Mutating a helical minibinder against the major tail shaft protein

The binder covers a surface of the major tail shaft protein made mostly of loops and short helical segments. Prolines, alanines and a methionine form a nonpolar patch there, bordered by aspartates, glutamates and lysines.

The target sequence is: MVRNKNAKRKHEIAPFDPKNPTVVPGEEAWKRLAKYIETIDDETDEETDDTGYYDGDGTPEETVISVSGAYSVSGSYDPDDAAQAMIAAMKYETGDARRVWHRVTESNEKKTYTQVANVSEIKAGSGDATSYEEFGCTLKWIKKPIIAGVGG

The starting binder, 92 residues long, is: SKEEIEKAFKSFDTFMASLLGNLRGQLEQAIKEPNFKQIMERKKRITMNILEAAIKQYFESEENREKARKIMNESIDKLLKEVLEKRKEALQ

Modelled complex:
Amino acid sequence: MVRNKNAKRKHEIAPFDPKNPTVVPGEEAWKRLAKYIETIDDETDEETDDTGYYDGDGTPEETVISVSGAYSVSGSYDPDDAAQAMIAAMKYETGDARRVWHRVTESNEKKTYTQVANVSEIKAGSGDATSYEEFGCTLKWIKKPIIAGVGG
Amino acid sequence: SKEEIEKAFKSFDTFMASLLGNLRGQLEQAIKEPNFKQIMERKKRITMNILEAAIKQYFESEENREKARKIMNESIDKLLKEVLEKRKEALQ
């Protein structure tokens, strides 16, 4: 059994164009969240409906009614890194200006997951005076991802 | 190598085109705002900072970085001129 190491999962972002919100950017537009990134945690949210009905015996049935991908990014701030610079620039922006394309490639490189994400909880240069400046954000997908096979 | 430099300029041009599409879309959404000039200058500065970070990543020599900055400035100036013309039409 081959186990995937989490550190080898690739995370990339690309600019979001509000006039073409469904057009996935070309391959050259993607910038990798890697340099000085310590963790990217998958924090995918699920919503469920646990109102009991229609199961034939009266027992409540839990149903997943929505799923939204979410990733928590954490590391040290480098203003000369293009991916970090794109996110840092959003700190005081709202609406569509807080959006990026986010693409996750599995460690085995067989599948990618791509979707527009809202960027929140931006840290770009925070931390105490005696430590490296912090970088962080939350990437929350606006809908379920486009799943594609690599080489497929 | 020469091939790597040519690839870097192609990659930079593609990234810049994507980012300038983002800039254009944001500016056109705000095109009738009374404070449009302030919005435009702020978003221009943000875009230039992102492109400067990309320039530092793509190019090691200062000569190539200066060439990329020239391309960036020309492309941004052209975009802003086009958006300002569109604003004049939108306000008529």

Two binder helices lie against this surface. On helix 1, F15, S18 and L19 gather around target P15, and N22, Q26 and Q29 continue toward target F16, P18, D96 and A97. On helix 2, I46 and I50 rest on the target helix that carries A85, M86 and A89, flanked by salt bridges to target E93 and D80.

All structures and outcomes here are computed rather than measured, with the effect of each mutation inferred from a prediction of the interface. Each variant is compared with the parent, meaning the best design up to that point.

1. F15L is predicted to destabilize the complex. In the parent, the ring of binder F15 packs against target P15, A29, K31 and M86. The variant cannot be placed reliably on the target, but the smaller, branched leucine probably cannot span the same surface. F15 is kept.

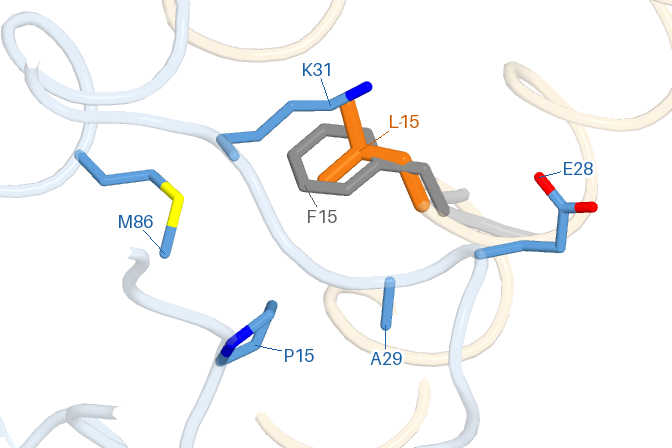
F15L laid onto the parent's pose, with the old side chain gray, the new one orange and target P15, E28, A29, K31 and M86 blue. The close-ups each come from a single predicted structure, whose polar contacts are dashed; the text goes by what most predictions agree on, which may be fewer bonds.

2. With G25Y, the complex is predicted to lose stability. Binder G25 on helix 1 only grazes the target loop at D17, P18 and K19, and the tyrosine variant has no dependable pose. The loop may pass too close to admit a large ring, and glycine stays.

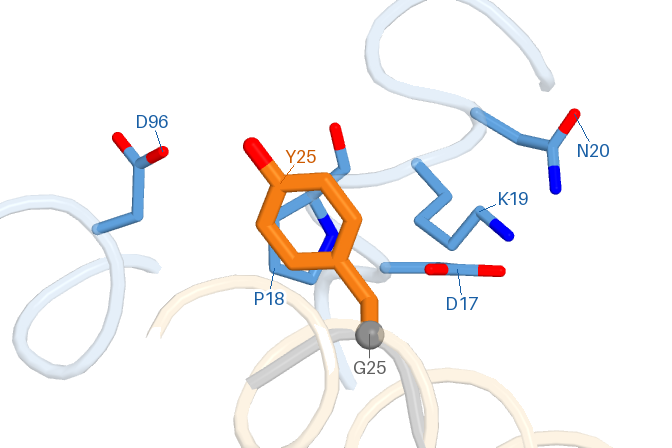
G25Y superimposed on the parent's pose, near target D17, P18, K19, N20 and D96.

3. L19R is predicted to be destabilizing. Binder L19 lies against target P15, whereas with arginine the binder's position is uncertain. A likely reason is the cost of taking a charged group out of water to sit beside a nonpolar proline ring. The parent is unchanged.

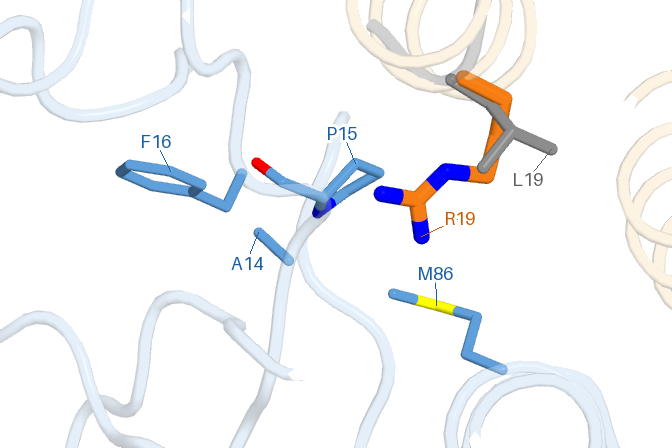
L19R laid onto the parent's pose, with target A14, P15, F16 and M86.

4. S18K+G25L lowers the predicted stability of the complex and is dropped. In the parent, binder S18 touches target P15 and binder G25 skims the same loop, but the variant yields no trustworthy arrangement. Both mutations add bulk, and crowding at position 25 would agree with G25Y, though neither can be blamed separately.

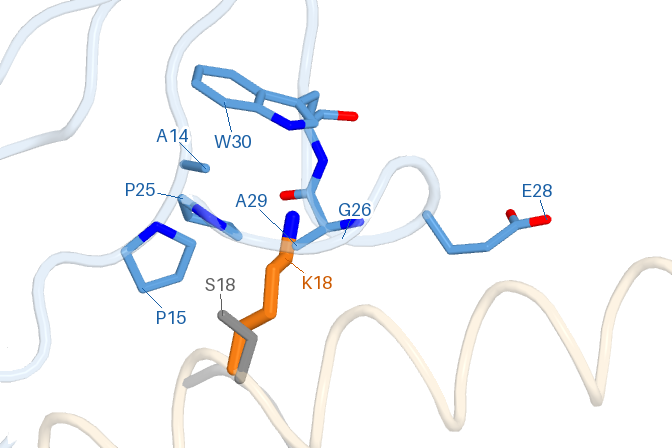
S18K from the double variant, laid onto the parent's pose near target P15, P25, E28 and A29.

5. N22S+R42W is predicted to stabilize the complex greatly. On helix 1, serine keeps the hydrogen bond to the backbone of target F16 while giving up asparagine's packing there, and binder Q26 gains contact with target P18. On helix 2, tryptophan exchanges arginine's salt bridge with target E93 for a hydrogen bond and packs against target Y92. The shorter serine may let helix 1 settle closer, and the indole may bury more surface, but their contributions cannot be separated. This variant becomes the parent.

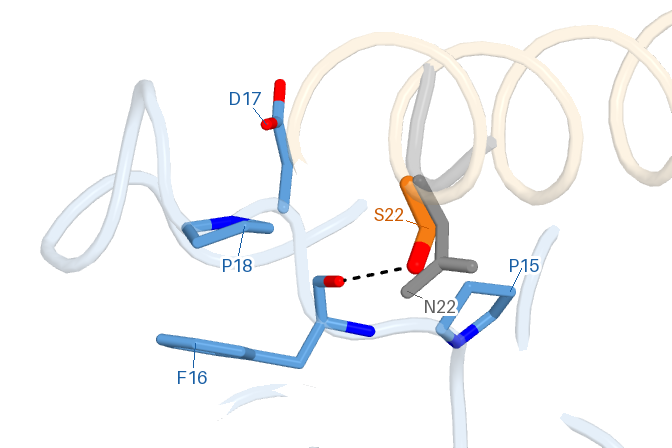
N22S beside target P15, F16, D17 and P18.

6. Q29M leaves predicted stability about the same. Binder Q29 touches target P18 and D96 and donates a hydrogen bond to the aspartate. Methionine loses that bond and lies against target P18 and K19, so nonpolar packing perhaps offsets the lost polar contact. The parent keeps Q29.

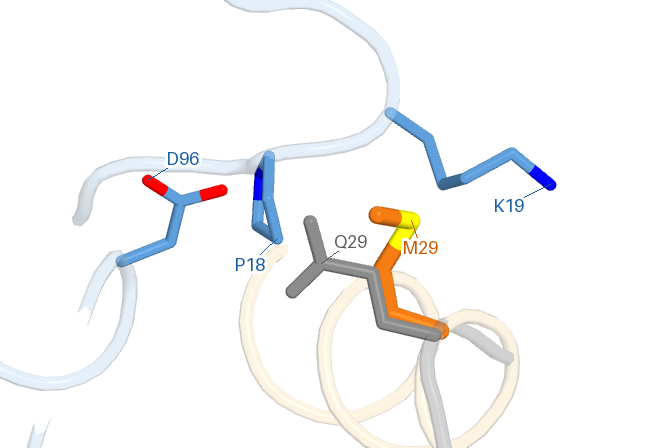
Q29M with target P18, K19 and D96.

7. A large destabilization is predicted for F15M. The packing of binder F15 on target P15, A29, K31 and M86 gives way to an unresolved pose. Methionine is hydrophobic but flexible, which suggests, as leucine does, that nonpolar character cannot substitute for a flat, rigid ring. The mutation is rejected.

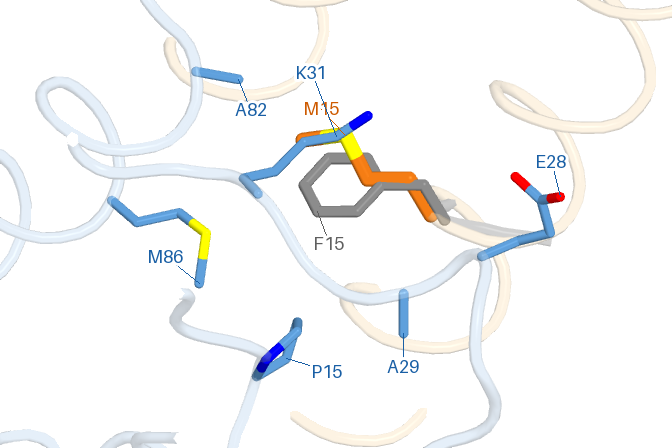
F15M laid onto the parent's pose, among target P15, E28, A29, K31, A82 and M86.

8. S22Y is predicted to destabilize the complex strongly. Tyrosine reaches target F16, M90 and A97 and hydrogen-bonds to the A97 backbone, but serine's bond to the F16 backbone disappears. Binder Q26 also leaves target P18 and bonds to target D96. Despite its new contacts, the large ring probably disturbs the fit of helix 1 against the loop. S22 stays.

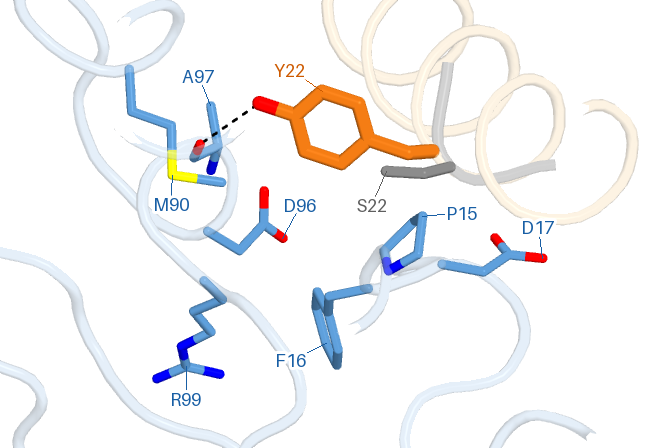
S22Y among target P15, F16, M90, D96 and A97.

9. For F15Y, predicted stability falls sharply. Tyrosine retains the ring that meets target P15, A29, K31 and M86 in the parent, yet no reliable pose emerges. Its hydroxyl may lack either room or a hydrogen-bond partner in this largely nonpolar site. Phenylalanine is retained.

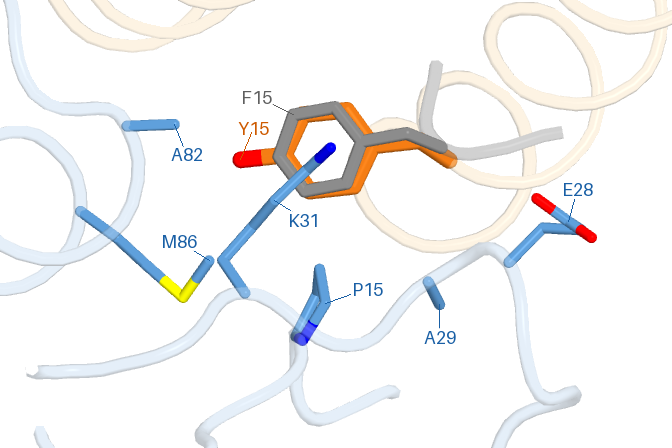
F15Y with target P15, E28, A29, K31, A82 and M86.

10. I50M is predicted to be strongly destabilizing. Binder I50 on helix 2 sits against target A85, M86 and A89, and the variant's placement is too uncertain to assign contacts. Compact, branched isoleucine plausibly fits this alanine-rich surface better than a longer, flexible chain, and it remains in the parent.

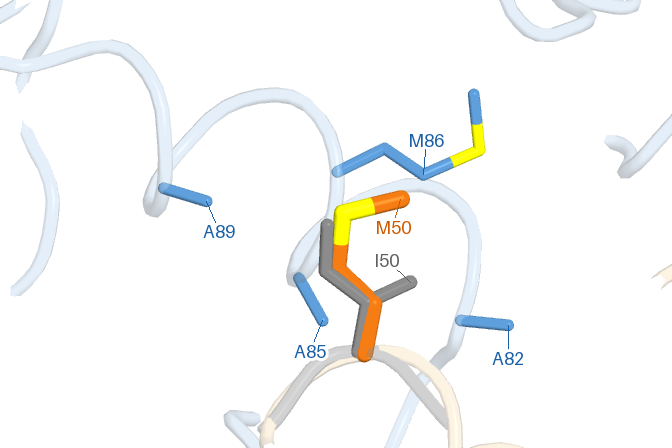
I50M superimposed on the parent's pose, facing target A82, A85, M86 and A89.

11. I46L is predicted to stabilize the complex. Both side chains pack from helix 2 against target A89 and E93, so the contacts do not explain the gain. Leucine branches farther from the backbone and generally favors helices more than isoleucine does, which may help. L46 joins S22 and W42 in the new parent.

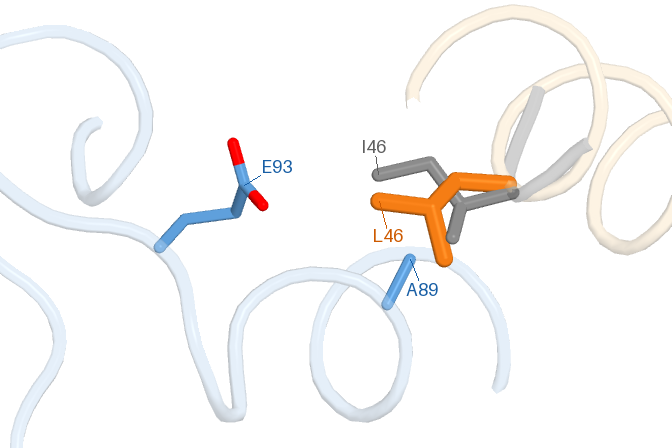
I46L beside target A89 and E93.

12. A53D+K56R brings a large predicted destabilization and is discarded. Binder A53 and K56 both touch target D80, the lysine through a salt bridge, while the variant has no well-defined pose. Arginine preserves the positive charge, so repulsion between the new aspartate and target D80 is a reasonable suspect, although the pair does not isolate it.

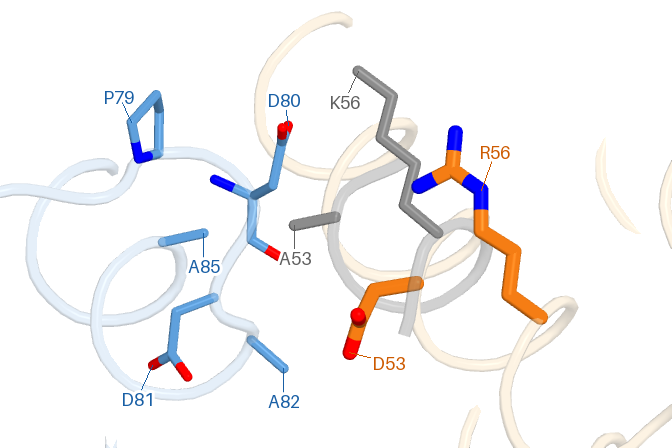
A53D+K56R with target P79, D80, D81, A82 and A85.

13. Q57K is predicted to destabilize the complex severely. Binder Q57 packs on target D81 and A82 and hydrogen-bonds to D81 and the A82 backbone. With lysine, the binder cannot be positioned with confidence. Although a positive charge looks suited to the nearby aspartates, lysine probably cannot reproduce the geometry of an amide that both donates and accepts hydrogen bonds. Q57 is kept.

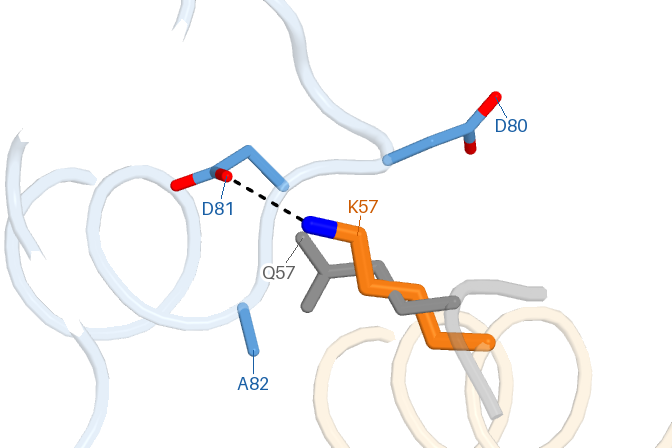
Q57K near target D80, D81 and A82.

14. S18A makes essentially no difference to predicted stability. Alanine rests on target P15 as serine does, suggesting that the hydroxyl contributes little at this helix 1 position. The parent retains S18.

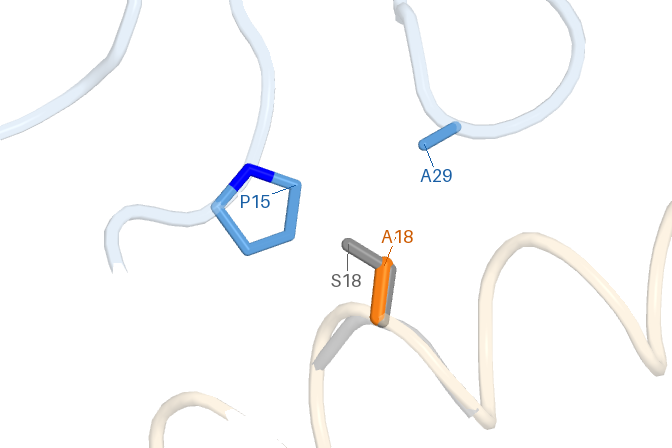
S18A with target P15 and A29.

15. S11G+Q29E is predicted to be roughly neutral. Glycine removes the hydrogen bond from binder S11 to target E28. Glutamate still touches target P18, but lies against target D96 as a like charge where glutamine makes a hydrogen bond. Both bonds appear dispensable, unless opposing effects cancel. Neither mutation is carried forward.

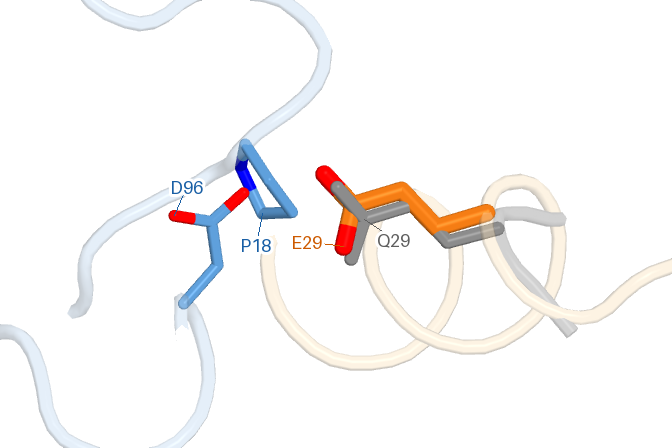
Q29E from the double variant, beside target P18 and D96.

16. The complex is predicted to be destabilized by K56L. Leucine still packs against target D80 but cannot form lysine's salt bridge, and a new contact between binder Q29 and target D96 does not make up the difference. The charge pairing therefore seems useful, and K56 stays.

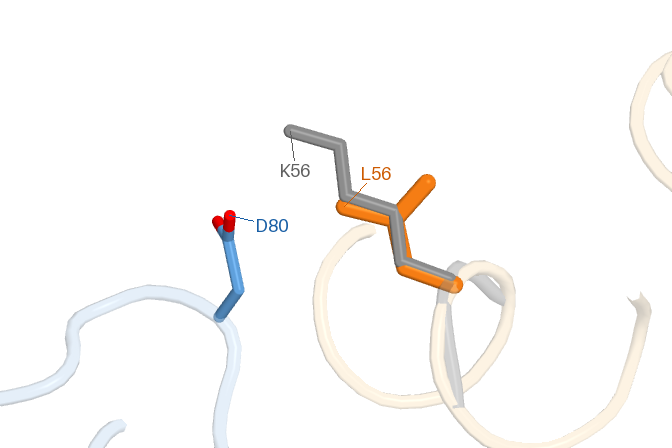
K56L next to target D80.

17. T14G has a stabilizing predicted effect. Binder T14 on helix 1 packs against target E28, which glycine hardly reaches. Lost contact does not itself explain a gain, especially as glycine usually weakens a helix, but removing the side chain may let the two backbones approach more comfortably. This variant becomes the parent.

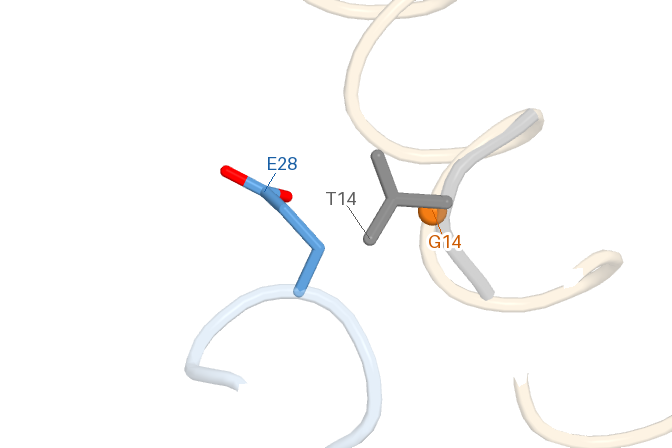
T14G next to target E28.

18. L19F+K56V is predicted to destabilize the complex greatly. In the parent, binder L19 packs on target P15 and binder K56 pairs with target D80, whereas the variant finds no convincing pose. Valine removes the charge, as K56L does, and phenylalanine may crowd the proline, but the share of each is unknown. The parent stands.

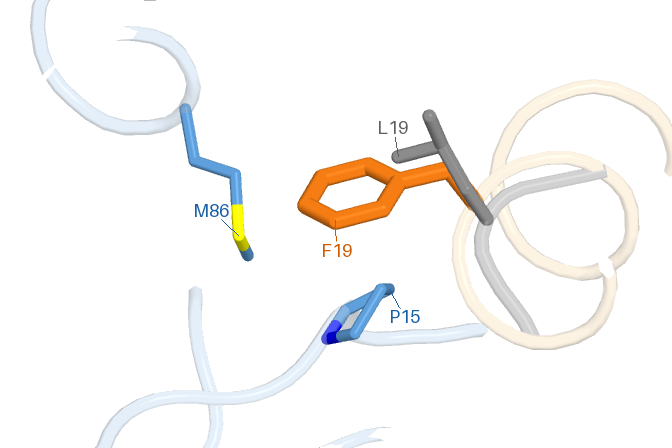
L19F from the double variant, laid onto the parent's pose near target P15 and M86.

The best design is variant 17, which carries T14G+N22S+R42W+I46L and is predicted to form a far more stable complex than the starting binder, with a confidently modelled interface.

Its sequence is: SKEEIEKAFKSFDGFMASLLGSLRGQLEQAIKEPNFKQIMEWKKRLTMNILEAAIKQYFESEENREKARKIMNESIDKLLKEVLEKRKEALQ

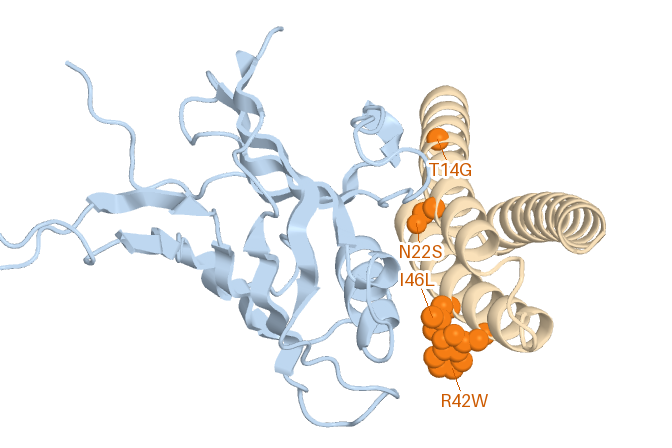
The whole final complex, with the target pale blue, the binder pale orange and the side chains that differ from the start as orange spheres.

On binder helix 1, the predictions favor phenylalanine at position 15, set against target P15, A29, K31 and M86, with leucine beside it at position 19. Leucine, methionine and tyrosine are all poor replacements for F15, as is arginine for L19. Around this anchor they favor small side chains: glycine at 14 and 25, serine or alanine at 18, and serine at 22 to bond with the backbone of target F16. Binder position 29 is more tolerant.

On helix 2, they favor branched hydrophobic residues, L46 and I50, over the target helix around A89. W42 bonds to target E93, though its support comes only in combination with S22, and its packing on target Y92 does not persist in the final model. Farther along, the preferred binder residues are a small A53 and a positive K56 beside target D80, and the amide of Q57 against target D81 and A82. The predictions argue against bulky rings at binder positions 22 and 25, methionine at 50, loss of the charge at 56, lysine at 57 and, more tentatively, an acidic side chain at 53.